Interviewer: The target is a helix-turn-helix transcriptional regulator: MNIAQKLRAIRQSEGLTQAKFSEISGIALGTLKNYEGGHQDPGIQVVLQVTNAPQFQKYTLWLMTDKTAPEAGQIAPALAHSGPESTESNHSAKRIG

The starting minibinder is: SNMTIDELVDRLIELRDGEVSPESIRNLRKLAKEARKNPKDDKKISQILKTQVEALEKAKAAQ

This is the structural model for those sequences.
């Protein structure tokens, strides 16, 4: 997973839009869109901006290493929108469109 | 300090005892190389790495 993919994972795990993630992290919205669209590779500024935001500090180790240390308060974002659990439960009812 | 950015990366990987993937090691080394090109970035990234190293050392000591 590259840094751009990790940014998206953090954003989605926190339930944030690109605009809100931009606001919290300080990453300019256009820059964030370029990262998530694969147009521009994130670098040092991403690490600085994410780790300076208290809401995202807990992902710092994972962002840099793919590893966690829950005993040190360092976690991975929830990547499991194995979304099937919520989608399947209402699937047949939603077929009326 | 004794802890250059490269030394901090080495220490971070060491504290994970070989659990850091080759991809993650490459990304860390690339980040360190880019940071060294600008003293302001070097200092900021070094502080982040130092904070992570200290947190991991503290967590290990509590085990």
């Amino acid at each position: 997973m590259n840094i751009a993919q990790k940014l998206r994972a953090i954003r989605q795990s926190e339930g944030l839009t690109q605009a809100k993630f931009s606001e919290i992290s300080g990453i300019a919205l256009g820059t964030l869109k370029n990262y998530e669209g694969g147009h521009q590779d994130p670098g040092i500024q991403v690490v600085l901006q994410v780790t300076n935001a208290p809401q995202f500090q807990k992902y710092t180790l994972w962002l840099m290493t793919d590893k966690t240390a829950p005993e040190a308060g360092q976690i991975a974002p929830a990547l499991a929108h194995s979304g099937p659990e919520s989608t399947e439960s209402n699937h047949s009812a939603k077929r009326i469109g | 300090s004794n802890m250059t950015i490269d030394e901090l990366v080495d220490r971070l990987i060491e504290l994970r005892d070989g659990e850091v993937s080759p991809e993650s090691i490459r990304n860390l080394r690339k980040l360190a190389k880019e940071a060294r090109k600008n003293p302001k970035d070097d200092k900021k990234i070094s502080q982040i790495l130092k904070t992570q190293v200290e947190a991991l050392e503290k967590a290990k000591a509590a085990q």

Designer: However plausible, all the structures and binding effects here are computed, not measured.

Interviewer: Binder Asp41, in helix 3, rests against target Ile44 and hydrogen-bonds to Gln45. Tell me whether the Asp41→Met mutant gains or loses affinity.

Designer: It loses predicted affinity, so the start remains the incumbent. No reliable pose emerges, but methionine probably cannot replace the carboxylate's hydrogen bond.

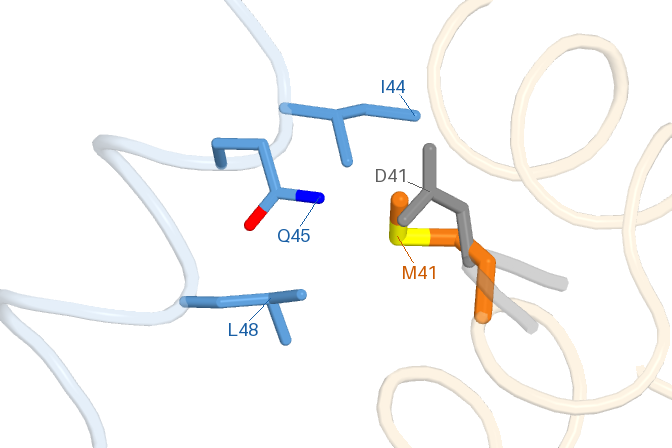
Asp41→Met near target Ile44, Gln45 and Leu48, with the old side chain gray, the new one orange and target residues blue. In every panel, a dashed line is a polar contact in that particular model; the text follows the consensus of the predictions, so the two can differ.

Interviewer: Gln52, in the same binder helix, meets target Thr60, Leu61 and Gln74. Does Gln52→Arg disrupt association?

Designer: Yes, modelled association is severely disrupted. The binder's placement is uncertain; a longer, charged side chain may not fit among those neighbours.

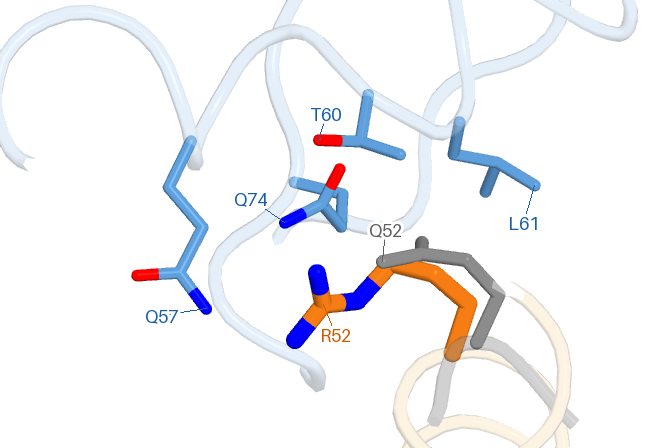
Gln52→Arg beside target Thr60, Leu61 and Gln74.

Interviewer: Binder Leu31, in helix 2, touches target Ile44 and Val47. Leu31→Trp would impair recognition. True?

Designer: Not true; recognition is predicted to improve, and this becomes the incumbent. Tryptophan keeps both contacts and adds target Ile3, Gly43 and Met64. Its broad ring likely covers this hydrophobic patch more fully.

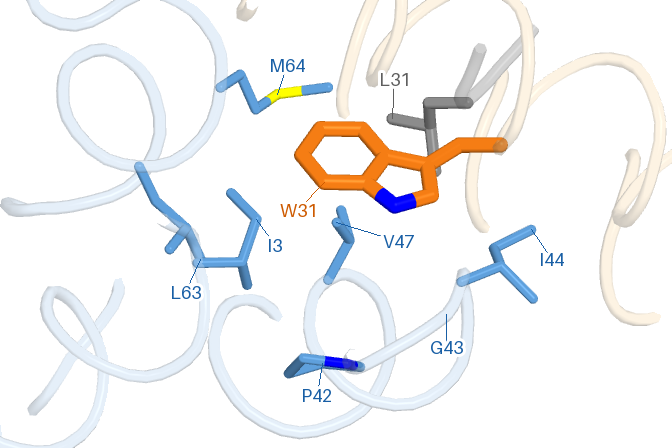
Leu31→Trp among target Ile3, Gly43, Ile44, Val47 and Met64.

Interviewer: One turn along from that tryptophan, binder Glu34 lies against target Ile44 and hydrogen-bonds to its backbone. Good or bad for binding: Trp31→Tyr with Glu34→Ile?

Designer: Very bad, by prediction, with no dependable pose. Tyrosine offers less surface and isoleucine's side chain cannot hydrogen-bond, but either replacement could be responsible.

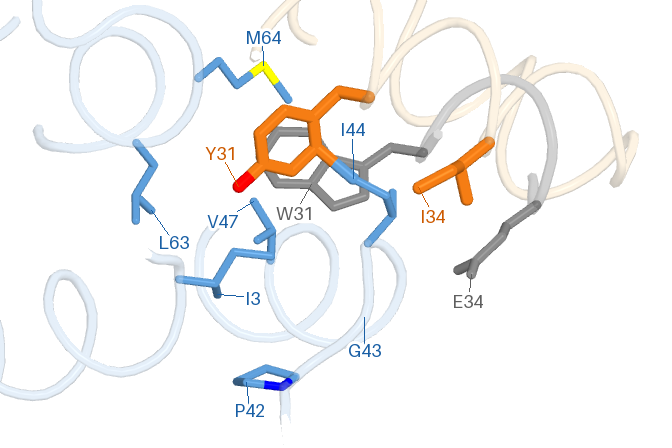
Trp31→Tyr and Glu34→Ile near target Ile3, Ile44, Val47 and Met64.

Interviewer: Ser21, in a binder loop, hydrogen-bonds to target Asp66. So if I introduce Ser21→Asn, does binding go down?

Designer: No, predicted binding holds about steady, and the incumbent stays. Asparagine keeps that bond, apparently serving as a similar donor, although binder Ser24 loses its own bond to Asp66.

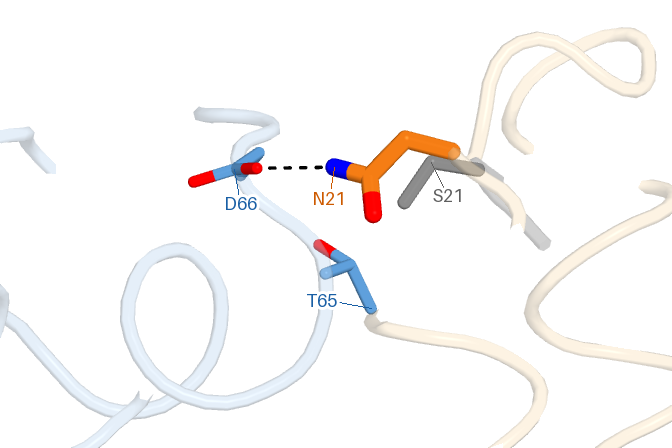
Ser21→Asn beside target Thr65 and Asp66.

Interviewer: In binder helix 3, Lys44 leans on target Leu48, while Thr51 has no lasting target contact. Does Lys44→Ile with Thr51→Ser gain or lose affinity?

Designer: It loses computed affinity. The isoleucine touches target Leu48 and Asn52, and the serine grazes Gln57. Elsewhere, binder Ser21 and Glu34 lose hydrogen bonds, and Leu49 leaves target Met64. Those losses may explain it, though neither replacement is tested alone.

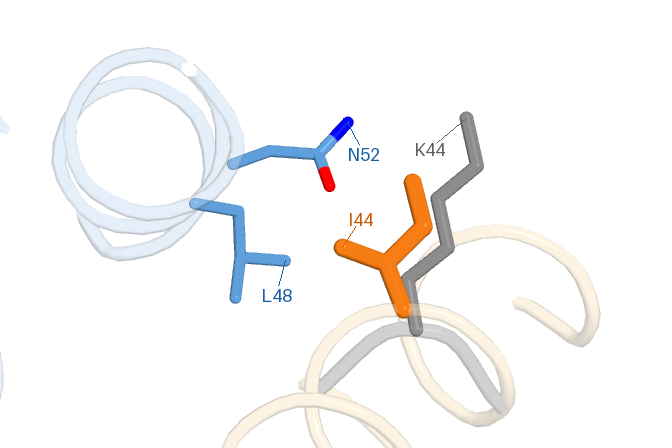
Lys44→Ile beside target Leu48 and Asn52.

Interviewer: Binder Glu23, in helix 2, brushes target Met1 and Asn2; binder Ala55, in helix 3, just reaches target Ala72. Does Glu23→Asn with Ala55→Val disrupt association?

Designer: No, predicted association is essentially unaffected, and neither is kept. The asparagine finds no stable partner, while valine settles against target Ala72 and Gln74. Both effects may be small, or they may cancel.

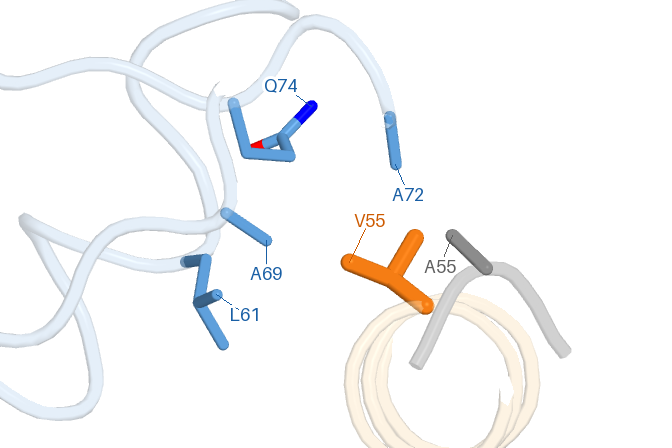
Ala55→Val near target Ala72 and Gln74.

Interviewer: Binder Ala59, late in helix 3, touches target Glu71. Ala59→Tyr would impair recognition. True?

Designer: Not true; modelled recognition stays about level, so the incumbent stands. Tyrosine still meets only target Glu71, suggesting its ring finds little more to bury.

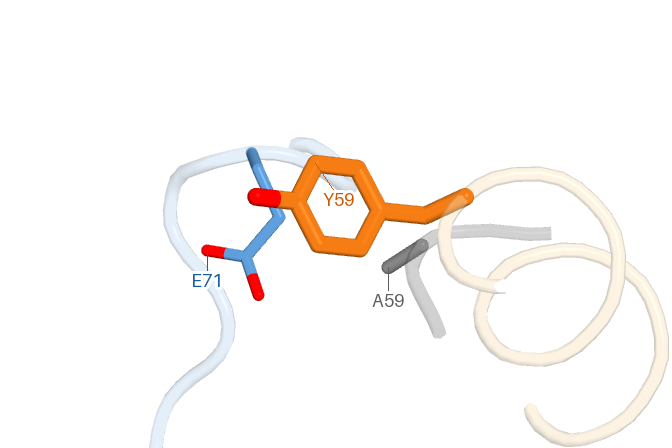
Ala59→Tyr beside target Glu71.

Interviewer: Back to binder Glu34 and its bond to the backbone of target Ile44. Good or bad: Glu34→Phe alone?

Designer: Very bad for predicted binding, and the pose is unresolved. Both mutants with a hydrophobic residue here fare poorly, suggesting this spot prefers a polar side chain.

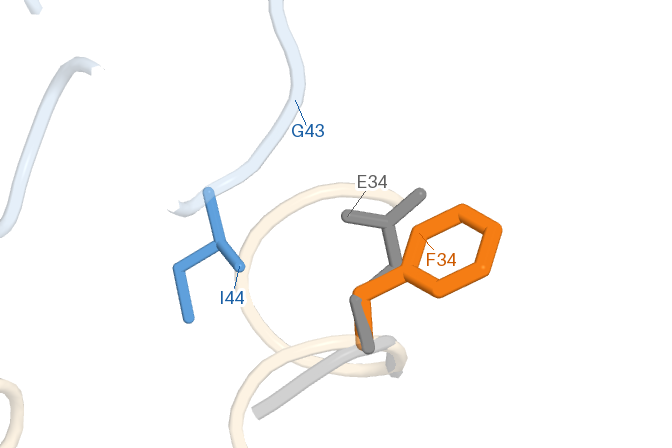
Glu34→Phe laid onto the incumbent's pose, near target Gly43 and Ile44.

Interviewer: Binder Asn27, in helix 2, sits against target Ile3. If I introduce Asn27→Phe, does binding go down?

Designer: Yes, it is expected to drop. Phenylalanine touches target Ile3 and Val47, but binder Trp31 loses its contact with Ile3, and binder Glu34 its hydrogen bond. The two rings may compete for one patch.

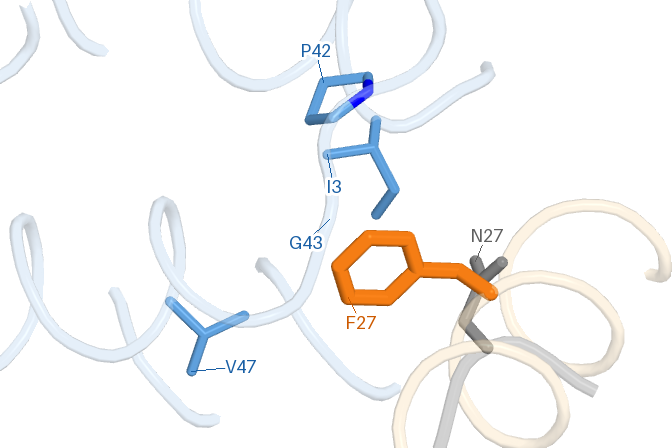
Asn27→Phe near target Ile3 and Val47.

Interviewer: Binder Ser24, early in helix 2, nestles against target Thr65, hydrogen-bonding to its backbone and to Asp66. Tell me whether Ser24→Trp gains or loses affinity.

Designer: It loses a great deal of predicted affinity. No trustworthy pose results, but tryptophan probably overcrowds a site suited to a small hydroxyl.

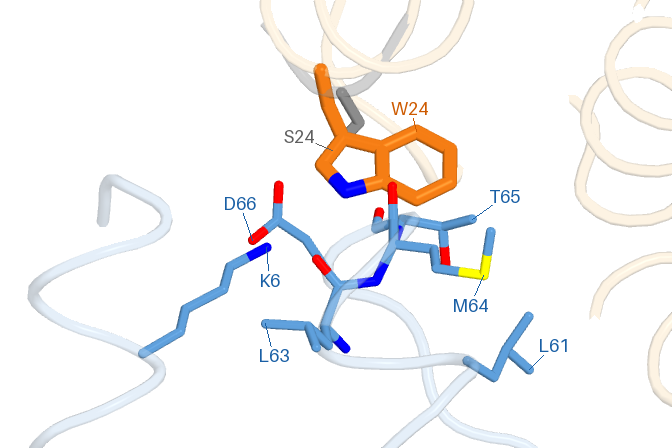
Ser24→Trp laid onto the incumbent's pose, near target Met64, Thr65 and Asp66.

Interviewer: Binder Ile48, in helix 3, only skims target Leu48, Thr51, Thr60 and Met64. Does Ile48→Thr disrupt association?

Designer: No, association is predicted to improve, making this the incumbent. Threonine sits against target Met64, although binder Glu34 loses its hydrogen bond and binder Asp41 its contact with target Leu48. The smaller residue may seat better, but the contacts don't clearly explain the gain.

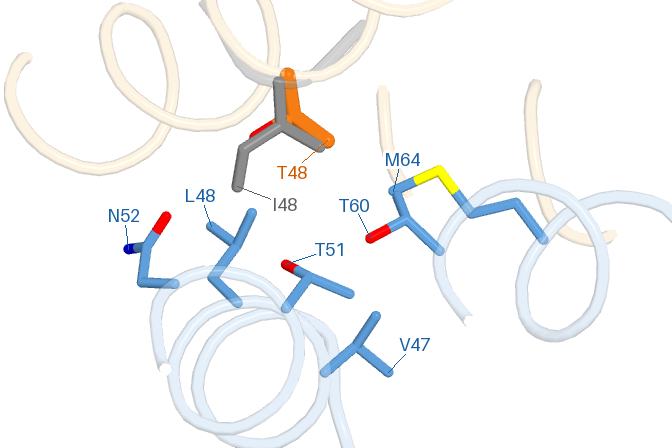
Ile48→Thr among target Leu48, Thr51, Thr60 and Met64.

Interviewer: One turn earlier, binder Ile45 contacts target Ile44 and Leu48. Ile45→Tyr would impair recognition. True?

Designer: Not true; computed recognition improves greatly, and this mutant takes over as incumbent. Tyrosine retains both partners and reaches target Met64, while binder Glu34 regains its hydrogen bond. The ring plausibly fills hydrophobic space that isoleucine leaves open.

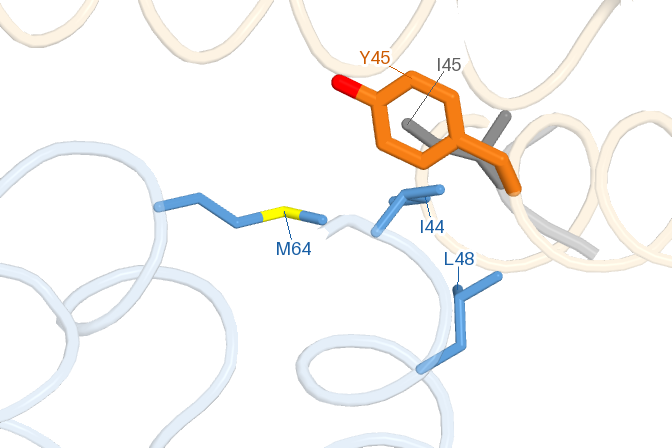
Ile45→Tyr among target Ile44, Leu48 and Met64.

Interviewer: Binder Asp41 now touches and hydrogen-bonds to target Gln45. Good or bad: Asp41→Trp?

Designer: Very bad for modelled binding. Tryptophan touches target Ile44, Gln45 and Leu48, but without the hydrogen bond. Binder Tyr45 shifts from target Ile44 and Met64 toward Gln49 and Asn52. As with methionine, losing the carboxylate probably hurts, and here the bulk also seems to displace a useful neighbour.

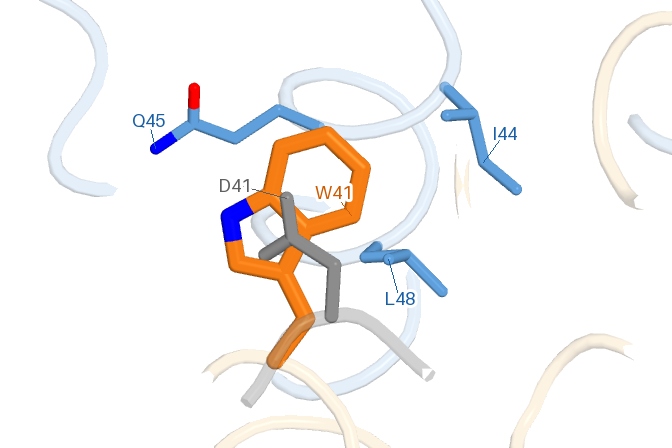
Asp41→Trp beside target Ile44, Gln45 and Leu48.

Interviewer: Binder Leu28, in helix 2, rests on target Met64. So if I introduce Leu28→Gly, does binding go down?

Designer: Yes, predicted binding drops sharply. Glycine holds no target contact, binder Val9 and Leu12 meet Met64 instead, and binder Tyr45 loses target Ile44 and Met64. Removing leucine likely leaves a cavity, and glycine may also loosen the helix.

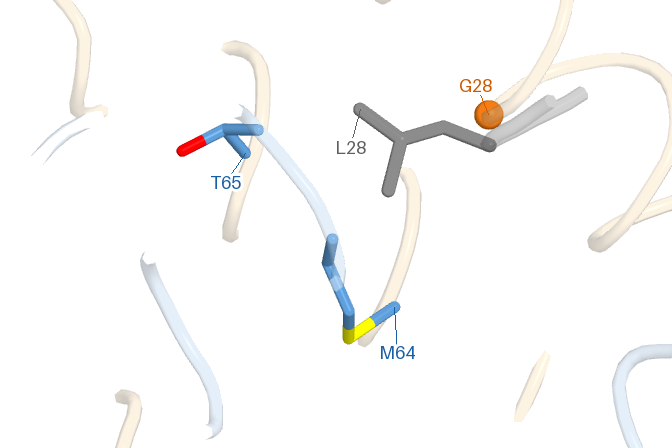
Leu28→Gly near target Met64 and Thr65.

Interviewer: Binder Arg16, in helix 1, hydrogen-bonds to the backbone of target Thr68, and binder Ala59 still touches target Glu71. Does Arg16→His with Ala59→Ile gain or lose affinity?

Designer: It gains predicted affinity and becomes the incumbent. Histidine lies against target Lys67, isoleucine against target Glu71, and binder Glu19 gains a salt bridge to Lys67. That charge pair may outweigh the contacts lost between binder Val20 and target Thr65, and binder Tyr45 and target Met64. Neither replacement can be credited alone.

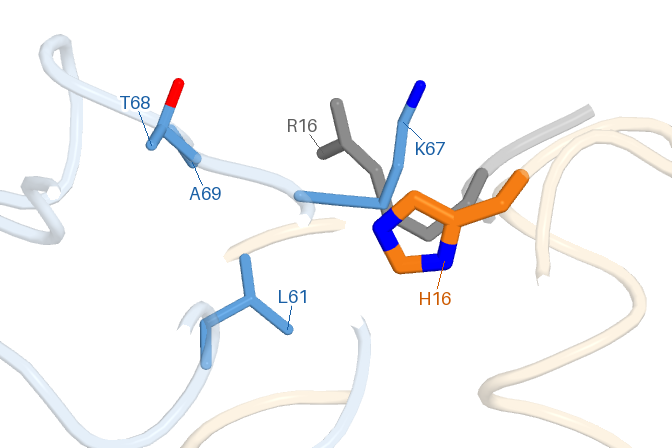
Arg16→His near target Lys67 and Thr68.

Interviewer: Which design ranks best overall?

Designer: That one, with far better predicted binding than the start and a confidently modelled interface. It carries Arg16→His, Leu31→Trp, Ile45→Tyr, Ile48→Thr and Ala59→Ile: SNMTIDELVDRLIELHDGEVSPESIRNLRKWAKEARKNPKDDKKYSQTLKTQVEALEKIKAAQ

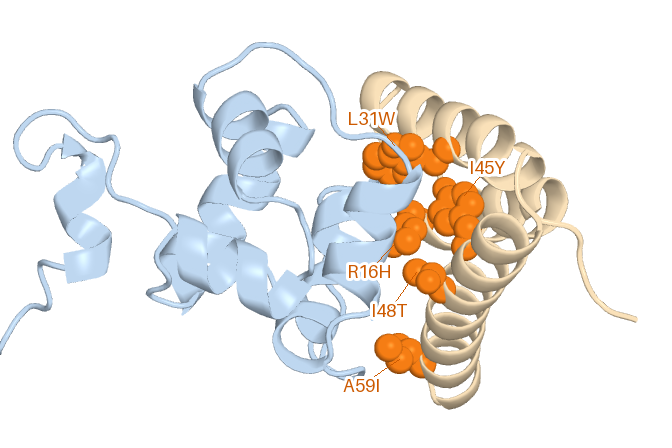
The final complex, with the target pale blue, the binder pale orange and side chains that differ from the start as orange spheres.

Interviewer: What does this target want from a binder?

Designer: The predictions favor covering the target's hydrophobic Ile3, Ile44, Val47, Leu48 and Met64 with aromatic rings at binder positions 31 and 45, supported by Leu28. Around that core, they favor polar binder residues: a small Ser24 by target Thr65, Glu34 at the backbone of target Ile44, Asp41 at target Gln45, and Gln52 by target Thr60, Leu61 and Gln74. They also prefer threonine to isoleucine at binder position 48, and His16 and Ile59 as a pair.

They disfavor hydrophobic replacements at binder positions 24, 27, 34 and 41, arginine at 52 and glycine at 28. Extra contacts seem to be a poor trade when they cost a polar partnership and also push an aromatic ring off its patch.